# Replacements in a minibinder against QueE

The target is 7-carboxy-7-deazaguanine synthase (QueE) from Hyperthermus butylicus.

Target sequence: MSRSARRKTSALNTVLRVVEVFASIQGEGPFTGTYSVFVRLAGCNLRCPFCDTRYAWSLEAGKPLGVEELVEEIARYEPSLVVITGGEPLLQRHPLNSLVEGLESLGLRVQLETNGILPAPARDEQLWRVYHVVSPKDVPVRVPGAKLHPSWVDYARATGRAWFKFLVANEQHVREVAEYVAKLGIPRSRVYIMPLTPEKLDMKELLELHSRIASLAVKWRLNFSPRLHLLVQLP

Starting binder sequence: SEFLRLAKIYQRAAERALRKGDYEKAVYYLYLVAELALEKGDLELAIEYLEKAAEIAQRANLRELEARVYDLLARVYEALGDKEKAEEYRRKAEEIREG

In silico complex, binder last:
Amino acid sequence: MSRSARRKTSALNTVLRVVEVFASIQGEGPFTGTYSVFVRLAGCNLRCPFCDTRYAWSLEAGKPLGVEELVEEIARYEPSLVVITGGEPLLQRHPLNSLVEGLESLGLRVQLETNGILPAPARDEQLWRVYHVVSPKDVPVRVPGAKLHPSWVDYARATGRAWFKFLVANEQHVREVAEYVAKLGIPRSRVYIMPLTPEKLDMKELLELHSRIASLAVKWRLNFSPRLHLLVQLP
Amino acid sequence: SEFLRLAKIYQRAAERALRKGDYEKAVYYLYLVAELALEKGDLELAIEYLEKAAEIAQRANLRELEARVYDLLARVYEALGDKEKAEEYRRKAEEIREG
Repeated sequence: MSRSARRKTSALNTVLRVVEVFASIQGEGPFTGTYSVFVRLAGCNLRCPFCDTRYAWSLEAGKPLGVEELVEEIARYEPSLVVITGGEPLLQRHPLNSLVEGLESLGLRVQLETNGILPAPARDEQLWRVYHVVSPKDVPVRVPGAKLHPSWVDYARATGRAWFKFLVANEQHVREVAEYVAKLGIPRSRVYIMPLTPEKLDMKELLELHSRIASLAVKWRLNFSPRLHLLVQLP
Repeated sequence: SEFLRLAKIYQRAAERALRKGDYEKAVYYLYLVAELALEKGDLELAIEYLEKAAEIAQRANLRELEARVYDLLARVYEALGDKEKAEEYRRKAEEIREG
């Protein structure tokens, strides 16, 4: 096997399929309010009925971009946070690790959004060092095939760099989340509940839904995640 | 009331989804309306929305959502004290998942 063939295999891990890159505010989870650049990767291993980014489900929806080119594009925005999202970004794990390396070499802070089906980062991955917001889809919303990989709980405990965010629509959902995280040993300080928000709500409807779920967060002593970008009409 | 306002949010979302032919979203949002009704103790309203959701799911061949609607129907009939209907819907859900 030639040295050239092994280099070609390594070089193929430097291309990502990217749906969009844009600047906005992180509207959800522990970094809510942060000036961010979003990198939406193509491909998803779920087909959630409530998904509002269905245009990212297919890998073919993504444009191939070299990692170095992407790092330069992101850097021009001067972000306080780089949010890698999708689809499911871990479907492109190898070139994603290359992207993280490039961003960290520039001192940029990175947060990954994942549904947690694929395993948490290993210690020798660049992804080990970034922040993760894990959004399980097995409880309470019960998307088929959405089982959270148990390594995410171990990763969170070992690193302190993962949080768990759950879509909820009512108090029974919140009860199920509380039971689920207790069973897994996830402390409440790492748990966010977020309103399951249909498309095209007016401001009154958005506020009513936020108010209800925030009240439940207080009642159940869980953190509340808004959809702040919707409230302030940003992408 | 607060529950009525929240139920209307998901009901309108289901209607928008139906107009767009997005039957998965429509069924899922009708299911959420029924969950809110059950939480409030309005069992008749829960059944009404679940029967509508089941009809749409069946016609659109949404097997997993149909089974999930039957799971909730079983819970609603259990709350009504109708154990025979509750068991019937549990069996319907199981049959879908086995096939």

All structures and binding outcomes here are computed predictions, and none has been measured.

## R63→E/D71→E

Problem: Binder residues R63 and D71, in helix 4, have no lasting contact with the target. What happens when both become glutamate?

Solution: The mutant ranks about the same, so the starting binder remains the parent sequence. Neither glutamate engages the target, which probably explains the indifference.

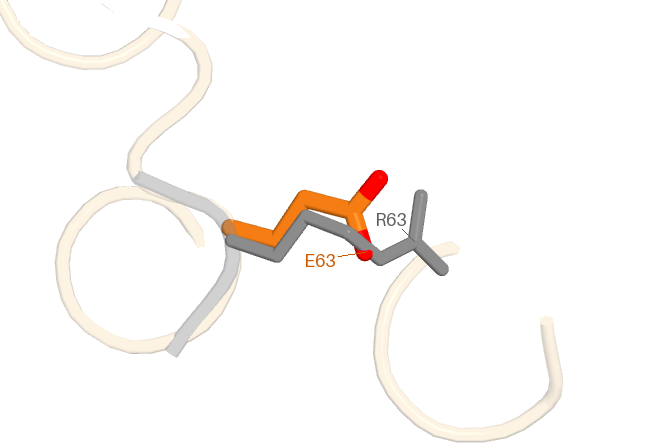
R63→E, with the old side chain gray and the new one orange; target residues, otherwise blue, are too distant to appear. Throughout, dashed lines are the polar contacts of just the one model drawn; the text counts only contacts that most of the models share.

## K20→E/D71→E

Problem: Binder K20, in helix 1, forms a salt bridge with target E199. Does reversing its charge, alongside D71→E away from the interface, matter?

Solution: Predicted affinity is essentially unchanged, and the parent sequence stays. E20 pairs with target K200 instead, suggesting that this loop offers a partner for either charge.

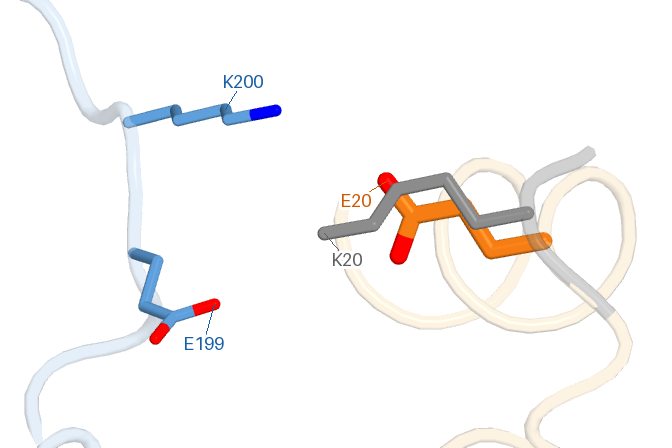
K20→E beside target E199 and K200.

## R68→Y/D71→E

Problem: Binder R68, in helix 4, hydrogen-bonds to the backbone of target V141 and R142, close to R142's positive charge. How does tyrosine fare here, together with D71→E?

Solution: This mutant ranks slightly higher and becomes the parent sequence. Y68 lies against target R142 and bonds to its backbone, while binder Y28 picks up a bond to the target V141 backbone. E71 makes no stable contact. Reduced charge repulsion may help, though neither replacement is tested alone.

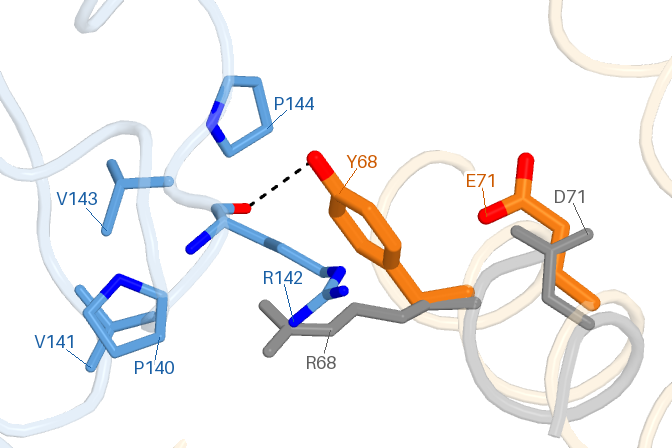
R68→Y/D71→E with the target loop from P140 to P144.

## F3→Y/Y68→R

Problem: Binder F3, in helix 1, has no regular target partner, while Y68 rests on target R142. What follows from adding a hydroxyl at 3 and restoring arginine at 68?

Solution: The ranking hardly moves, and neither replacement is kept. Y3 stays unengaged. R68 bonds to the backbone of target V141 and R142 as binder Y28 loses its bond to V141, possibly an even trade.

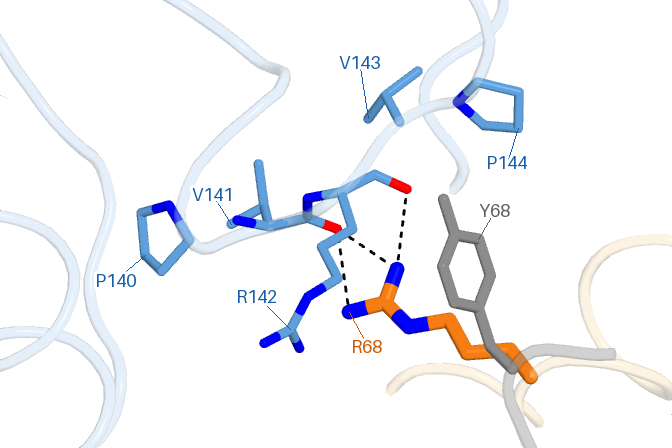
Y68→R near target V141, R142 and P144.

## V27→I/L38→E/Y68→R

Problem: Binder V27 and L38, in helix 2, do not consistently reach the target. What if they become isoleucine and glutamate while Y68, against target R142, becomes arginine?

Solution: By the model, the mutant is less likely to bind, so it is dropped. R68 preserves the packing and backbone bond at target R142, and I27 and E38 find no partner. The contacts do not explain the decline.

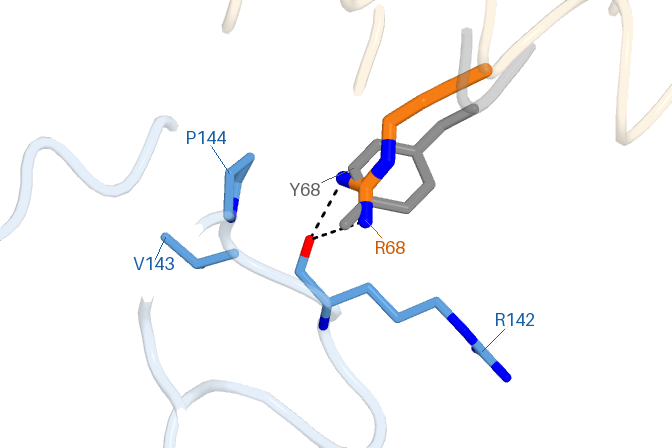
Y68→R with target R142, V143 and P144.

## L32→M/Y68→R

Problem: Binder L32, in helix 2, nestles against target A169 and L196. How does methionine do there, combined with Y68→R beside target R142?

Solution: The pair is expected to reduce affinity, and the parent sequence stands. M32 leaves the hydrophobic patch for target H173, and binder E35 loses its hydrogen bond to target N170. R68 bonds to the target loop backbone again. Branched leucine may fit the patch better than flexible methionine, although its effect is not isolated.

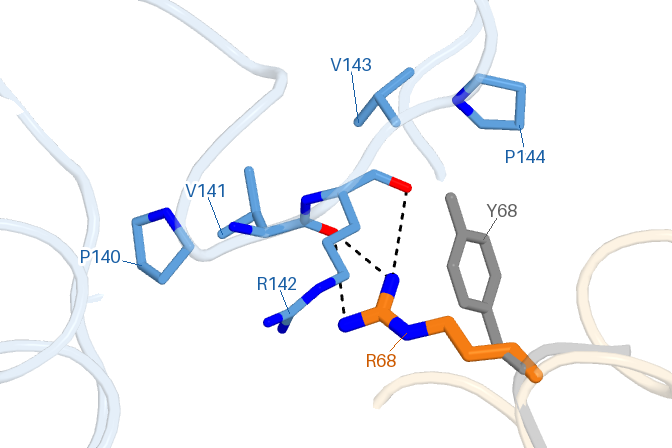
Y68→R alongside target residues P140 to P144.

## E64→D/Y68→R

Problem: In binder helix 4, E64 touches target P144 and Y68 touches target R142. What does a shorter acid at 64 do, with arginine at 68?

Solution: The mutant ranks level with the parent sequence, which is retained. D64 still reaches target P144, and R68 bonds to the V141 and R142 backbone, so the loop seems similarly held.

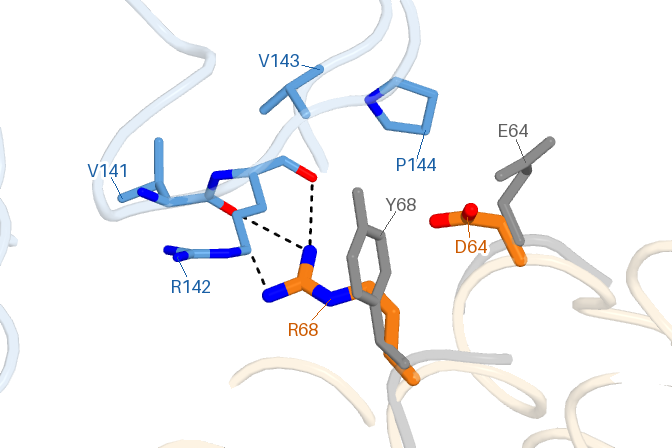
E64→D/Y68→R with target V141, R142 and P144.

## E24→D/Y68→R

Problem: Binder E24, in helix 2, only grazes target R47 and P49. What happens when it is shortened and Y68, on target R142, becomes arginine?

Solution: A slightly stronger binder is expected, and both replacements are carried forward. D24 sits against target P49 and takes over the salt bridge to target R54 from binder D22. Binder K25 also leans on R54, while R68 bonds to the target V141 and R142 backbone. Since Y68→R brings no gain in earlier combinations, a well-placed aspartate is the likelier contributor, though this is an inference.

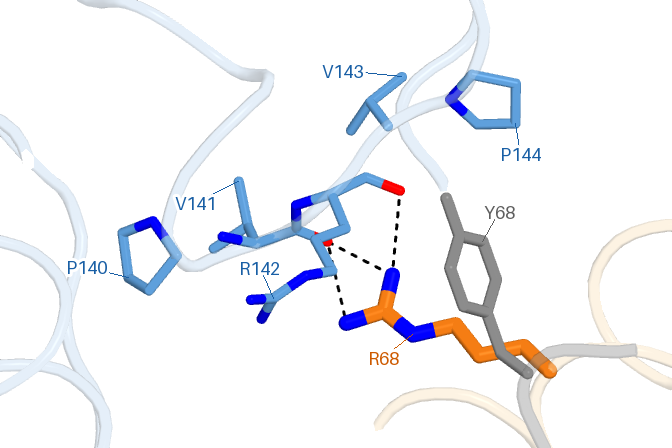
Y68→R next to target P140, V141 and R142.

## D24→E/Y31→F

Problem: Binder D24 contacts target P49 and R54, while Y31, also in helix 2, lacks a stable partner. What comes of lengthening the acid and removing the tyrosine hydroxyl?

Solution: This mutant ranks worse and is set aside. E24 still touches target P49 but pairs with target R47, leaving R54 to binder D22. F31 stays unengaged, and binder E2 loses hold of target R212. Either replacement could be responsible.

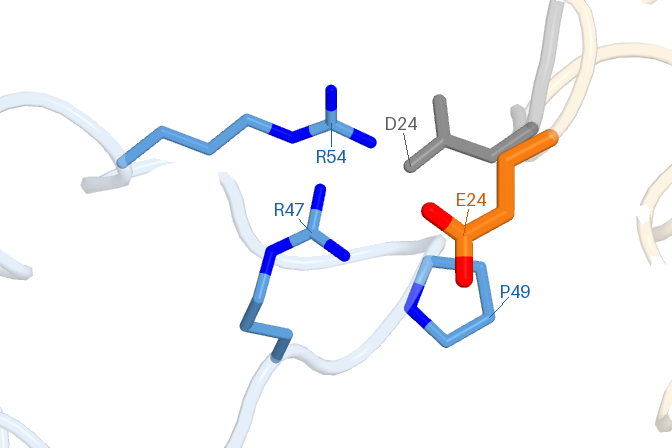
D24→E among target R47, P49 and R54.

## R5→K/D24→E

Problem: Binder R5, in helix 1, lies along target E208 and forms a salt bridge with it; D24 pairs with target R54. Do two charge-preserving replacements make a difference?

Solution: The mutant is expected to be a weaker binder, so the parent sequence is kept. Both salt bridges survive, but K5 now rests against the like-charged target R212. Binder L6 loses target L209, and binder E39 loses its bond to the target E171 backbone. Side-chain shape may therefore matter as well as charge.

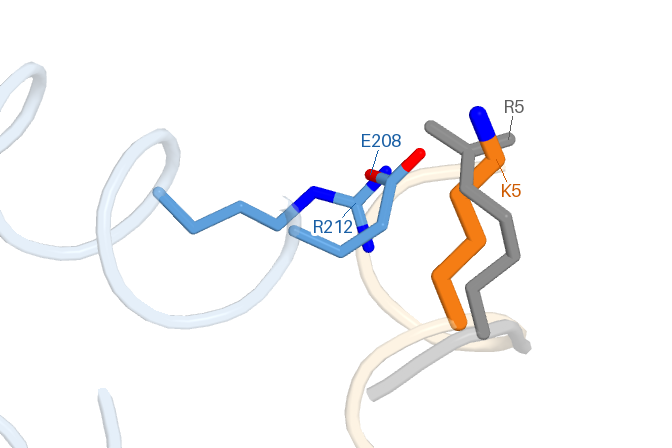
R5→K with target E208 and R212.

## D24→E/E71→Q

Problem: Binder D24 sits at target P49 and R54, and E71 is off the interface. What if the first grows longer and the second loses its charge?

Solution: The result ranks lower and is not adopted. E24 keeps both contacts, binder D22 regains target R54, and Q71 touches nothing consistently. No clear cause appears in the contacts, though D24→E recurs in the last three declines.

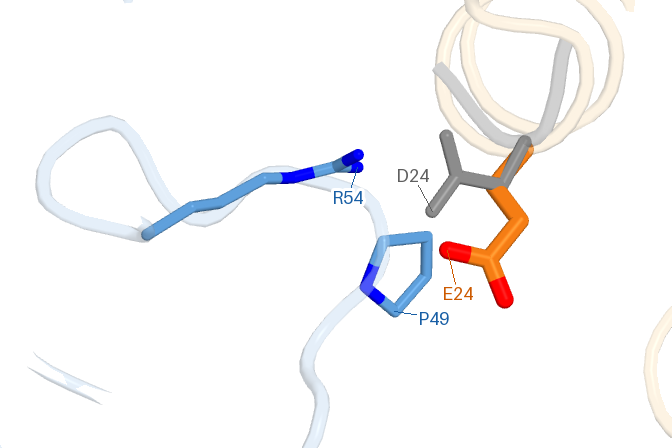
D24→E beside target P49 and R54.

## L18→K/L38→E/L65→M/R68→L/E71→D

Problem: In binder helix 4, L65 touches target P49, and R68 holds the target loop at V141 and R142. L18 in helix 1, L38 and E71 have no persistent partners. How do these five replacements fare together?

Solution: They are expected to enhance affinity, and the mutant becomes the parent sequence. M65 keeps target P49, E38 brushes target Q172, and K18 and D71 remain unengaged. L68 gives up the backbone bonds but still lies against target R142, which gains a salt bridge to binder E35, although binder R75 now brings a like charge nearby. A neutral residue at 68 may favor that bridge, but no single replacement can be credited.

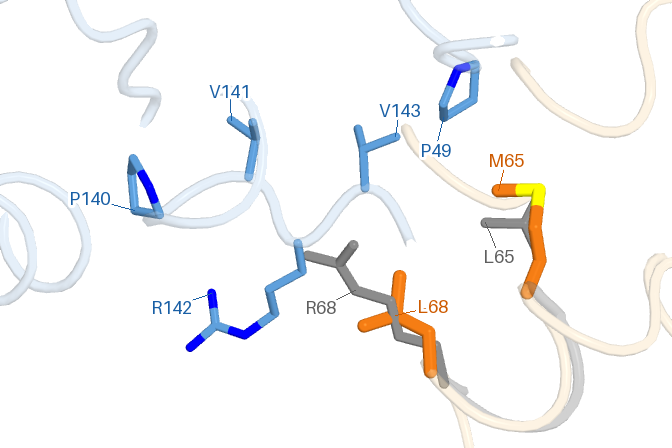
R68→L and L65→M with target P49, V141 and R142.

## Y31→E

Problem: Binder Y31 makes only glancing contact with target R142. What does a glutamate do here?

Solution: Binding becomes less likely, by the model, and tyrosine stays. E31 forms no salt bridge with R142. Binder Y28 gains packing against target L196, but binder L6, E35 and E39 lose contacts with target L209, H173 and E171, respectively. The tyrosine may support the interface indirectly.

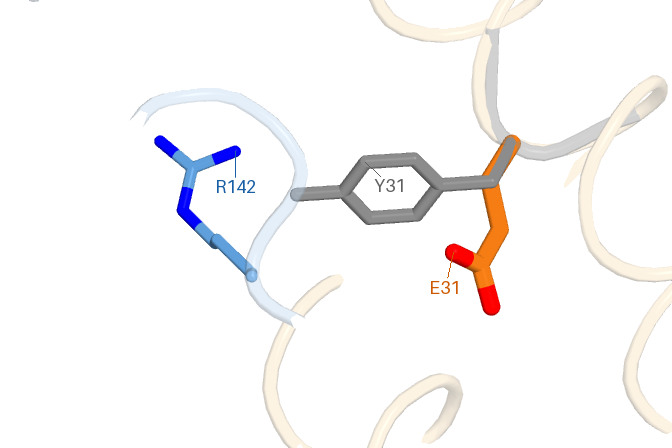
Y31→E with target R142.

## L6→I/K20→R/M65→L

Problem: Binder L6, in helix 1, touches target L209 and R212; K20 pairs with target E199; and M65 meets target P49. What is the effect of three conservative replacements?

Solution: The ranking is much the same, and the parent sequence holds. I6 contacts target E208 and L209, while R20 and L65 keep their predecessors' partners. Similar chemistry probably does a similar job.

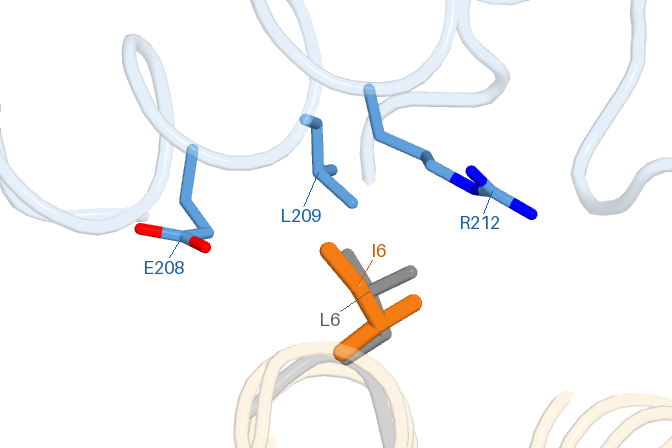
L6→I near target E208, L209 and R212.

## The resulting design and the target's preferences

The best design is the L18→K/L38→E/L65→M/R68→L/E71→D mutant, which also inherits D24 and restores the original D71. It ranks far better than the start, and its interface is predicted with confidence.

Final binder sequence: SEFLRLAKIYQRAAERAKRKGDYDKAVYYLYLVAELAEEKGDLELAIEYLEKAAEIAQRANLREMEALVYDLLARVYEALGDKEKAEEYRRKAEEIREG

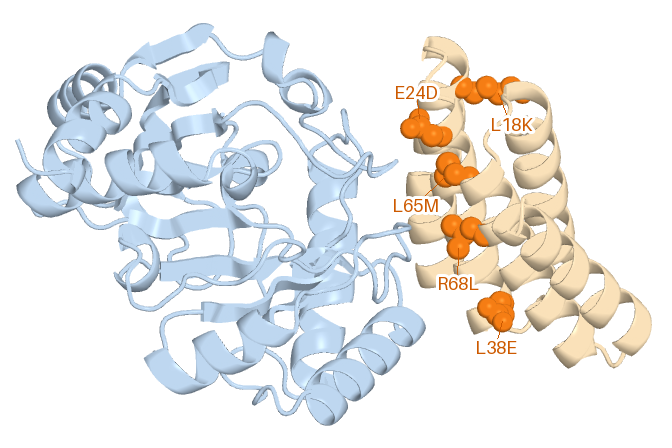
The final complex, with the target pale blue, the binder pale orange and side chains that differ from the start as orange spheres.

The predictions favor a nonpolar center. Binder L6, I9, Y10, A13, Y29 and L32 cover target A169, L196, P198, L201 and L209, while binder Y28 and M65 meet target P49. Around them, basic binder residues R5, R12 and K20 pair with target E208, E205 and E199, and acidic D24, E35 and E39 pair with target R54, R142 and R212. Many of these positions are never varied, so their roles rest on modelled contacts alone.

The best-ranked combination has a short acid at 24 and leucine at 68, against target R142. Position 20 appears to accept either charge, and 6, 64 and 65 tolerate close relatives. The clearest thing to avoid is glutamate at 31. Methionine at 32, lysine at 5 and glutamate at 24 also look unfavorable, though each is judged only alongside other replacements.